Designing a minibinder for a RimI-like acetylase

The chemical problem at this site is that charged and greasy patches lie side by side. The target, the ribosomal protein S18 acetylase RimI-like enzyme from Actinomycetes, presents many acidic side chains and some arginines next to leucines, methionines and aromatic rings. A binder has to cover the nonpolar surface without stranding the charges. All structures and binding outcomes here are predictions, with no experimental measurements behind them.

Target sequence: MPLDIRPPRPDELSLLEQIENDADALLRDLLDPPTWWPAPTGAERAAESGFLLVADVSGGEGEEAGESVIAGFVHVLELDGHAHLEQLSMSPAHGRRGYGRKLVEAAMAYARDRGHDRMSLRTFADVPWNAPFYARLGFAVTEPRSGFELMLVETENRMGLDALGPRVQMTAEL

Starting binder, 65 residues in three helices: SIVDEIEKFAEENRPKLPTLHVRLVKRLASRYRRLVEEGASEEEIEAALKQLIEVGFEVIEWLQQ

Folding the sequences together gives this model.
Amino acid sequence: MPLDIRPPRPDELSLLEQIENDADALLRDLLDPPTWWPAPTGAERAAESGFLLVADVSGGEGEEAGESVIAGFVHVLELDGHAHLEQLSMSPAHGRRGYGRKLVEAAMAYARDRGHDRMSLRTFADVPWNAPFYARLGFAVTEPRSGFELMLVETENRMGLDALGPRVQMTAEL
Amino acid sequence: SIVDEIEKFAEENRPKLPTLHVRLVKRLASRYRRLVEEGASEEEIEAALKQLIEVGFEVIEWLQQ
Repeated sequence: MPLDIRPPRPDELSLLEQIENDADALLRDLLDPPTWWPAPTGAERAAESGFLLVADVSGGEGEEAGESVIAGFVHVLELDGHAHLEQLSMSPAHGRRGYGRKLVEAAMAYARDRGHDRMSLRTFADVPWNAPFYARLGFAVTEPRSGFELMLVETENRMGLDALGPRVQMTAEL
Repeated sequence: SIVDEIEKFAEENRPKLPTLHVRLVKRLASRYRRLVEEGASEEEIEAALKQLIEVGFEVIEWLQQ
């Protein structure tokens, strides 16, 4: 049972911050930003709306005494009737194994089971592993329209994300 | 201080706010504190405070919807 996608245990929350910061290094190298924010703590993410899922890839027999190996996580916000994929972060040590796709597929199924009929996200349009990755999962570029979606655009602009490259909203039906 | 109060208010309302918005408040609060600590010009300090207050108003408006 090499892959288990599930909510994180409380003792795994501190790993999420580290995974996100490590994953962001690739994006920072590409974008060369003058500033960058560290990831939120796991406790901060756990206090936010919606749900978290982790990709537990603990090895089979022979793995050392009970340690989880978490390859990545996804956080979906549930605010104002929106299911919004806020963060997908994959440990670089476990990249290119399809775990990111499986995490997003699981998040979409989780959101559907919770009653949502669509999922949105925001990403850099021109980052080669972002928008094309989501497009293969059924996300398509859409225009922000709701108060929630427009607030996200405004917040990104105040943070200066738009200065790092074009940003886009993508939406999938669930 | 007003900076501490805005940051505390955003943190207390984290379950009702988008992640990015809370991060923006915390970034602006940290920037303000750094500018004061470094002895930046009064103009820079006032501009940083104004930005934080504007975002604080957005938090209030969002929560009142």

Each round makes its substitutions in the binder, working from the best design so far.

Round 1 combines p.Lys16Tyr and p.Trp62Met. Lys16, in helix 1, grazes the target's Leu79, while Trp62, in helix 3, rests against its Asp80, Phe148 and Met151. The predicted verdict is a loss. No reliable pose emerges, so the new contacts are unknown. Losing the broad indole ring may matter, but the two effects cannot be separated.

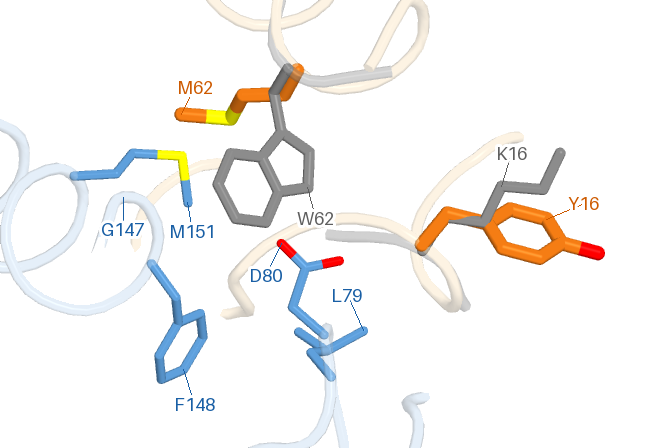
The p.Lys16Tyr/p.Trp62Met variant is overlaid on the earlier pose near target Leu79, Phe148 and Met151, with old side chains gray, new ones orange and target residues blue. Dashes in these pictures mark polar contacts in a single prediction; some don't hold up in repeat predictions, and the text doesn't count them.

Round 2 tries p.Arg27Trp in helix 2, where the arginine lies against target Trp37. This binder is predicted to engage the target more tightly than the best design so far, and it is carried forward. Trp27 contacts both Thr35 and Trp37 of the target, probably giving that loop a broader nonpolar partner. Elsewhere, binder Arg23 gains a hydrogen bond to the Trp37 backbone, and binder His21 loses its bond to target Thr155.

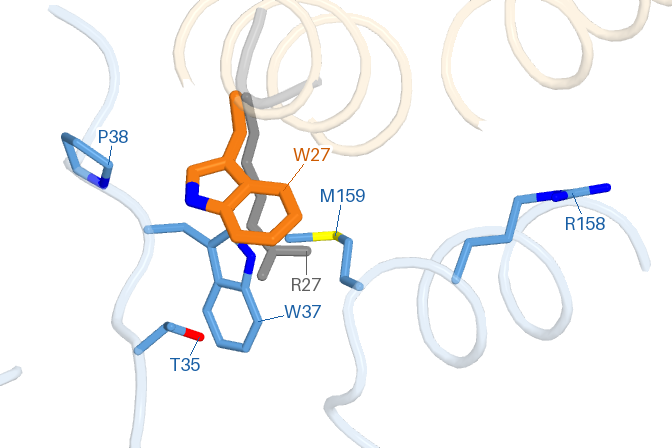
Position 27 is shown with p.Arg27Trp beside target Thr35, Trp37 and Pro38.

Round 3 tests p.Arg14Phe in helix 1. Arg14 leans on target Glu44, Ala47 and Glu48 and forms salt bridges with both glutamates. The modelled interaction loses a great deal of strength against the best design so far. The variant cannot be placed with confidence, plausibly because a phenyl ring cannot replace the guanidinium group's charged hydrogen bonds.

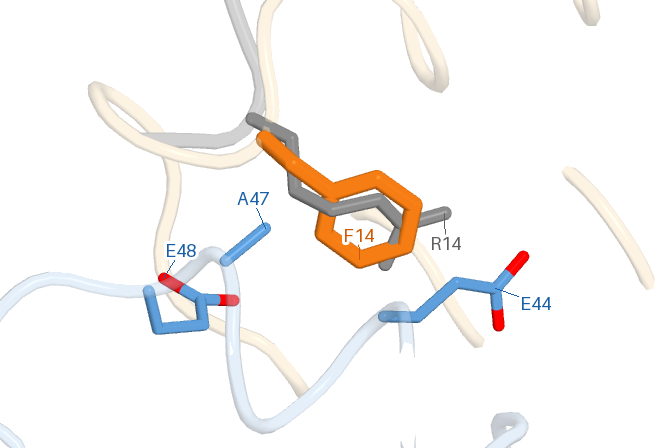
The p.Arg14Phe substitution appears with target Glu44, Ala47 and Glu48.

Round 4 pairs p.Phe9Leu in helix 1 with p.Val22Ile in helix 2. Neither original residue has a persistent target contact. Placed in the best design so far, the pair shifts predicted binding favorably, and both are kept. Leu9 still makes no lasting contact, and Ile22 only brushes target Glu48. These contacts do not explain the gain, and neither substitution can be credited alone.

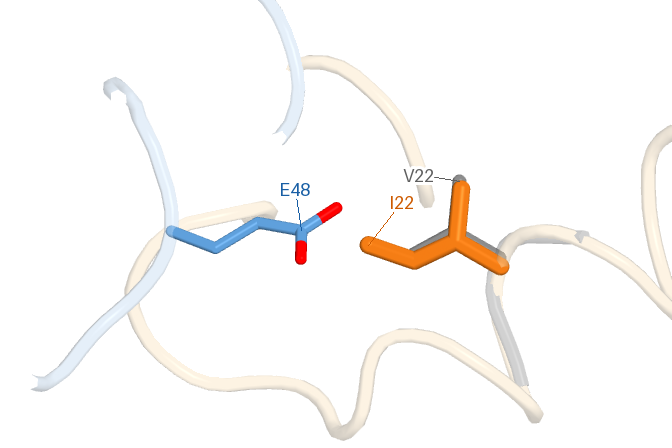
This close-up shows p.Val22Ile near target Glu48.

Round 5 makes p.Leu17Trp in the loop after helix 1, where leucine just reaches target Leu79. Carrying it, the binder is expected to interact far more weakly than the best design so far. There is no dependable pose to inspect. The indole may be too bulky here, or may distort the loop.

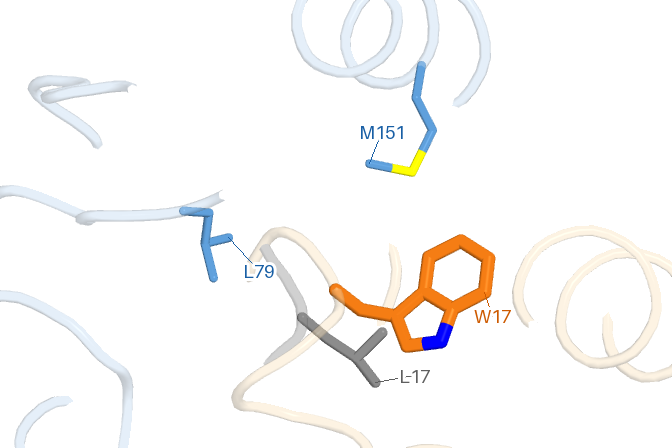
The p.Leu17Trp substitution is drawn with target Leu79 and Met151.

Round 6 introduces p.Pro15Tyr and p.Pro18Tyr. Pro15, in helix 1, lightly contacts target Ala47, Glu48, Ser49 and Leu79. Pro18, in the loop, nestles against target Leu79, Phe148, Met151 and Leu152. The computed verdict is a large loss, and the binder's placement becomes uncertain. Proline is compact and restrains the backbone, so the tyrosines could upset both the fit and the turn.

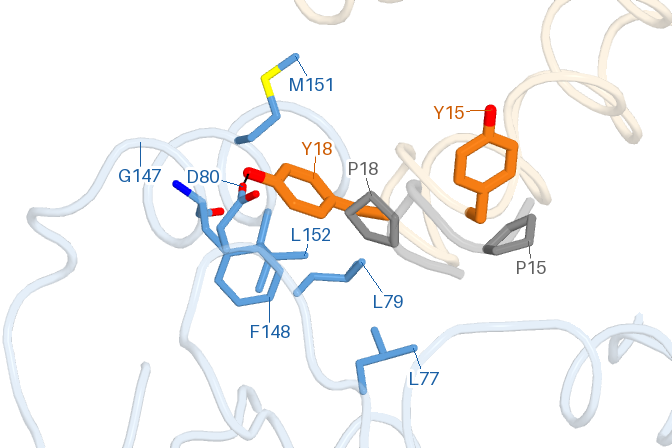
Both p.Pro15Tyr and p.Pro18Tyr are shown with target Leu79, Phe148, Met151 and Leu152.

Round 7 tries p.His21Ala in helix 2, where histidine now rests on target Met151. The binder bearing it is predicted to hold the target more tightly than the best design so far, and takes its place. Ala21 makes only glancing contact with target Met151 and Thr155. With its hydrogen bond already gone, the histidine may have been an unsatisfied polar group, and alanine also suits a helix well.

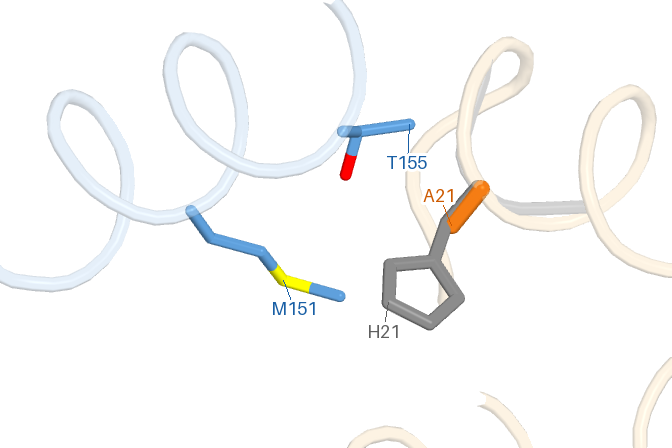
The p.His21Ala substitution sits beside target Met151 and Thr155.

Round 8 tests p.Gln64Ala near the end of helix 3, where glutamine has no regular contact with the target. The modelled interaction keeps about the strength of the best design so far, and the substitution is not adopted. Alanine makes no steady contact either, consistent with a position outside the interface.

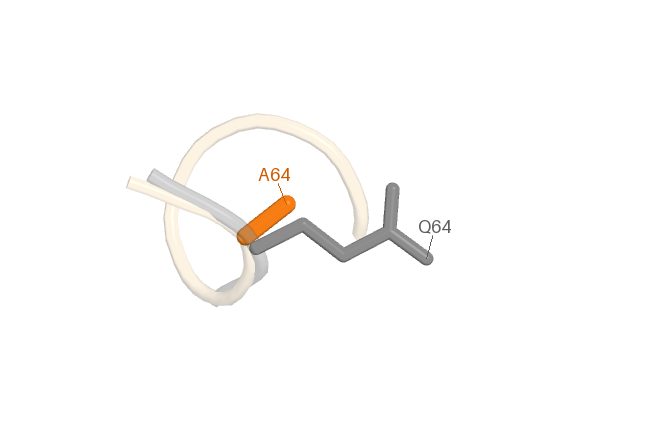
The p.Gln64Ala substitution is shown with no target residue close enough to draw.

Round 9 makes p.Arg14Lys, replacing the arginine that bridges target Glu44 and Glu48. In the best design so far, it shifts predicted binding very unfavorably. Lys14 scarcely reaches either glutamate, and both salt bridges disappear. Positive charge alone seems insufficient: arginine's longer reach and flat, multi-donor tip probably let it serve both carboxylates.

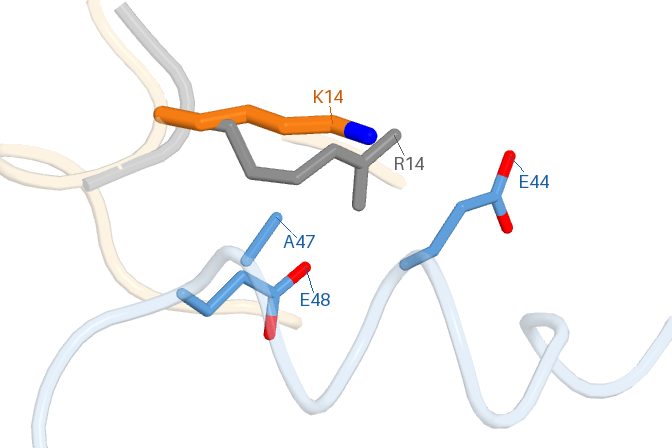
The p.Arg14Lys substitution is drawn with target Glu44, Ala47 and Glu48.

Round 10 combines p.Pro18Asn and p.Leu20Gly. Pro18 occupies the target's nonpolar patch around Phe148, and Leu20, in helix 2, lies against target Thr155, Glu156 and Met159. The expected interaction is much weaker than that of the best design so far, with no trustworthy pose. Both substitutions remove nonpolar surface, and glycine can loosen a helix, so either or both could be responsible.

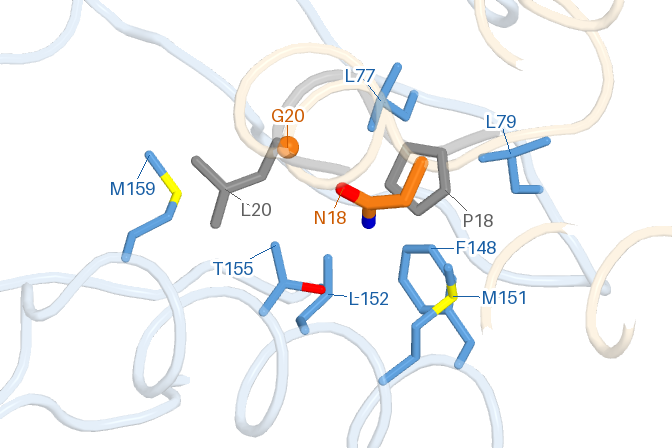
The p.Pro18Asn/p.Leu20Gly variant is overlaid on the earlier pose near target Leu79, Phe148, Thr155 and Met159.

Round 11 tries p.Arg14Glu at the residue paired with target Glu44 and Glu48. The predicted verdict is a heavy loss. The complex has no well-defined arrangement. Besides forfeiting the salt bridges, the new carboxylate would presumably repel both target glutamates.

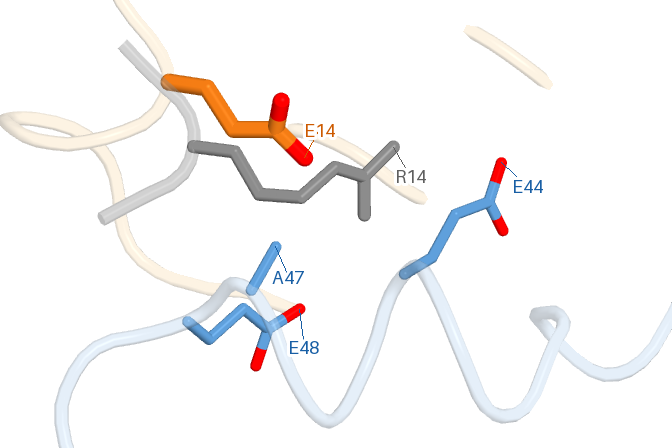
The p.Arg14Glu substitution is shown near target Glu44, Ala47 and Glu48.

Round 12 pairs p.Arg14Tyr with p.Glu54Tyr. Arg14 bridges the target's two glutamates, while Glu54, in helix 3, forms a salt bridge with target Arg158. This binder is predicted to engage far less tightly than the best design so far, and its pose is unresolved. Ion pairs are removed at two separate places, a likely cause, though this round cannot divide the cost between them.

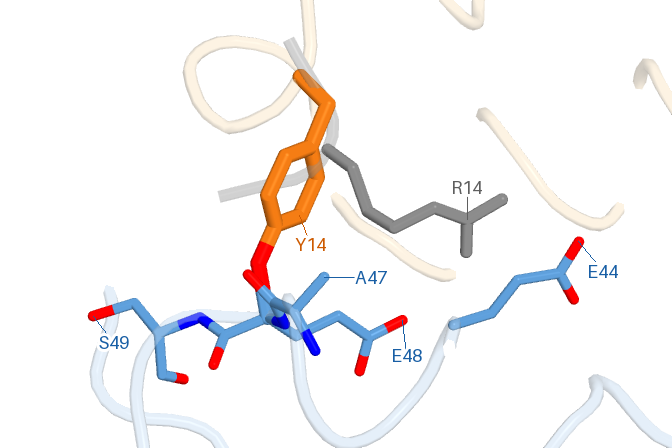
This view shows p.Arg14Tyr with target Glu44, Ala47, Glu48 and Ser49.

Round 13 introduces p.Leu24Phe and p.Glu54Arg. Leu24, in helix 2, contacts target Thr155, Arg158 and Met159, and Glu54 pairs with that same arginine. The computed interaction loses strength against the best design so far. Phe24 keeps the leucine's partners, while Arg54 lies against target Arg158, putting like charges together. Losing the salt bridge is a reasonable suspect, but the larger ring could also contribute.

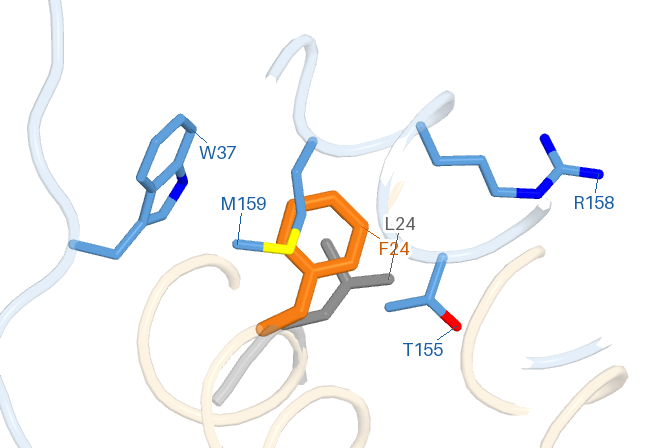
The p.Leu24Phe substitution appears with target Trp37, Thr155, Arg158 and Met159.

Round 14 tests p.Arg14Tyr alone, again replacing the partner of target Glu44 and Glu48. It moves predicted binding sharply downward from the best design so far, leaving no credible pose. A neutral hydroxyl apparently cannot stand in for guanidinium. This substitution could account for the loss in round 12, which therefore says little about position 54.

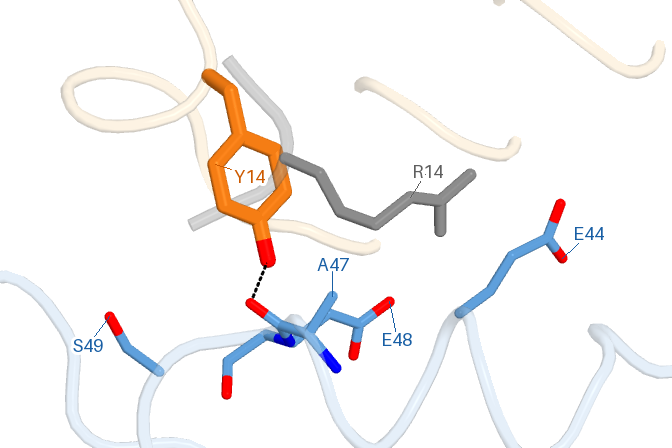
The single p.Arg14Tyr substitution is drawn with target Glu44, Glu48 and Ser49.

Round 15 combines p.Arg14Asn and p.Thr19Tyr. Thr19, in helix 2, hydrogen-bonds to target Glu48, which Arg14 also holds, and contacts target Glu86. Carrying both, the binder is expected to interact much more weakly than the best design so far. Its position on the target is uncertain. Both polar links to Glu48 are probably disrupted, and asparagine is short and uncharged.

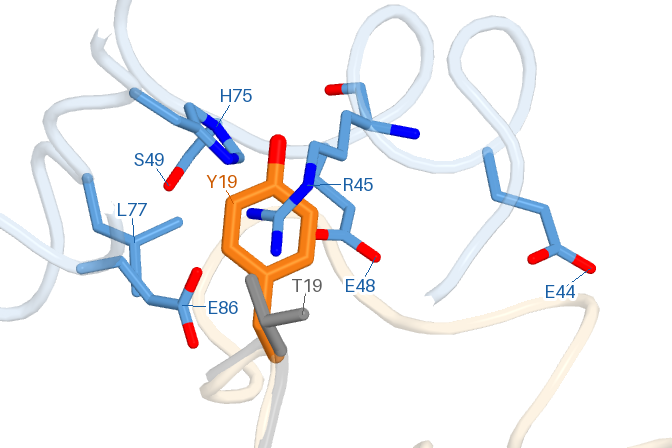
The p.Thr19Tyr substitution is overlaid on the earlier pose near target Glu48, His75, Leu77 and Glu86.

Round 16 makes p.Pro18Tyr alone, at the proline seated against target Leu79, Phe148, Met151 and Leu152. The modelled verdict is a large loss, with no convincing pose. This patch seems to need proline's small, rigid ring. The single substitution could explain round 6, leaving the role of Pro15 open.

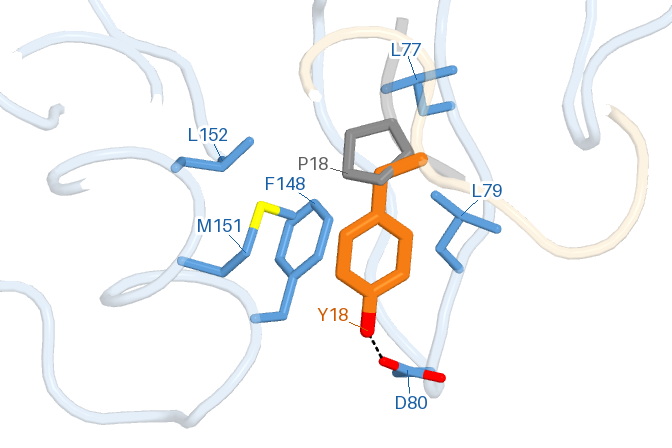
The p.Pro18Tyr substitution is shown with target Leu79, Phe148, Met151 and Leu152.

Round 17 tries p.Thr19Ser, where threonine hydrogen-bonds to target Glu48 and fits against both Glu48 and Glu86. The binder bearing it is predicted to engage less tightly than the best design so far. Ser19 keeps the hydrogen bond and the Glu86 contact but loses the close packing with Glu48. Threonine's methyl group probably completes a snug fit.

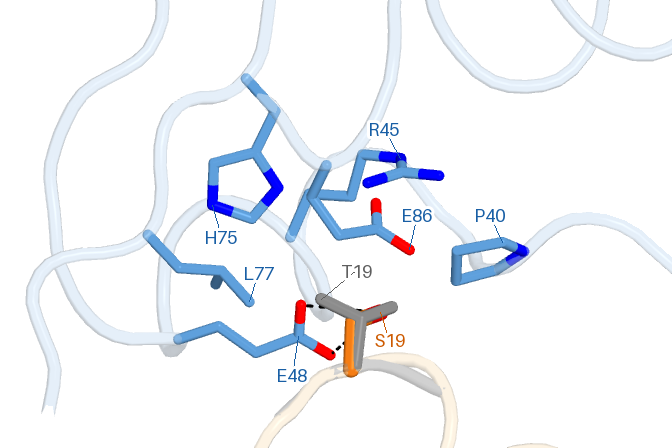
The p.Thr19Ser substitution sits among target Arg45, Glu48, Leu77 and Glu86.

Round 18 tests p.Thr19Tyr alone, replacing the same threonine beside target Glu48 and Glu86. The predicted interaction falls far below that of the best design so far, and no pose is well supported. Tyrosine keeps a hydroxyl, but likely carries it too far out on a ring too large for the space.

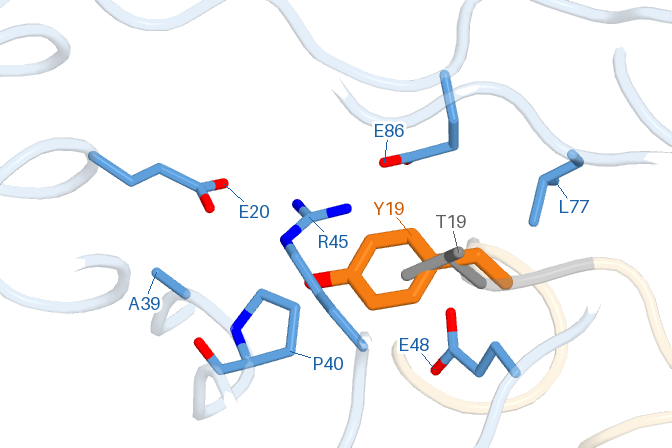
The p.Thr19Tyr variant is overlaid on the earlier pose near target Arg45, Glu48, Leu77 and Glu86.

The overall best design comes from round 7 and carries p.Phe9Leu, p.His21Ala, p.Val22Ile and p.Arg27Trp. It is predicted to bind far better than the starting design, with a confidently modelled interface.

Final sequence: SIVDEIEKLAEENRPKLPTLAIRLVKWLASRYRRLVEEGASEEEIEAALKQLIEVGFEVIEWLQQ

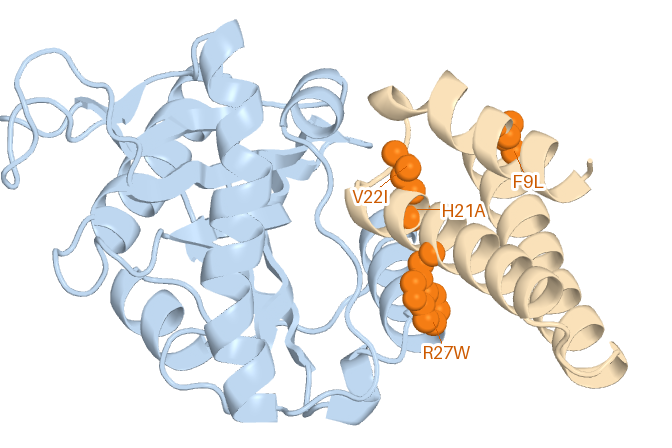
The whole final complex shows the target in pale blue, the binder in pale orange and the changed side chains as orange spheres.

For this target, the predictions favor arginine at binder position 14, bridging target Glu44 and Glu48, with threonine at 19 supplying a hydrogen bond and a close fit. They favor proline at 18 on the target's Leu79, Phe148, Met151 and Leu152 patch, tryptophan at 27 against its Trp37 loop, and a small alanine at 21. Leu9 and Ile22 are supported only as a pair.

The modelled interface also uses binder Leu20 and Leu24 near target Met159, Trp62 on target Phe148 and Met151, and Glu54 and Glu58 against target Arg158. Binder Arg23 and Lys26 pair with target Glu20 and Glu44, respectively. None of these is changed on its own, so their individual importance is less certain. The predictions argue against replacing Arg14, even with lysine, against trimming Thr19 to serine, and against bulky aromatic side chains at positions 17, 18 and 19.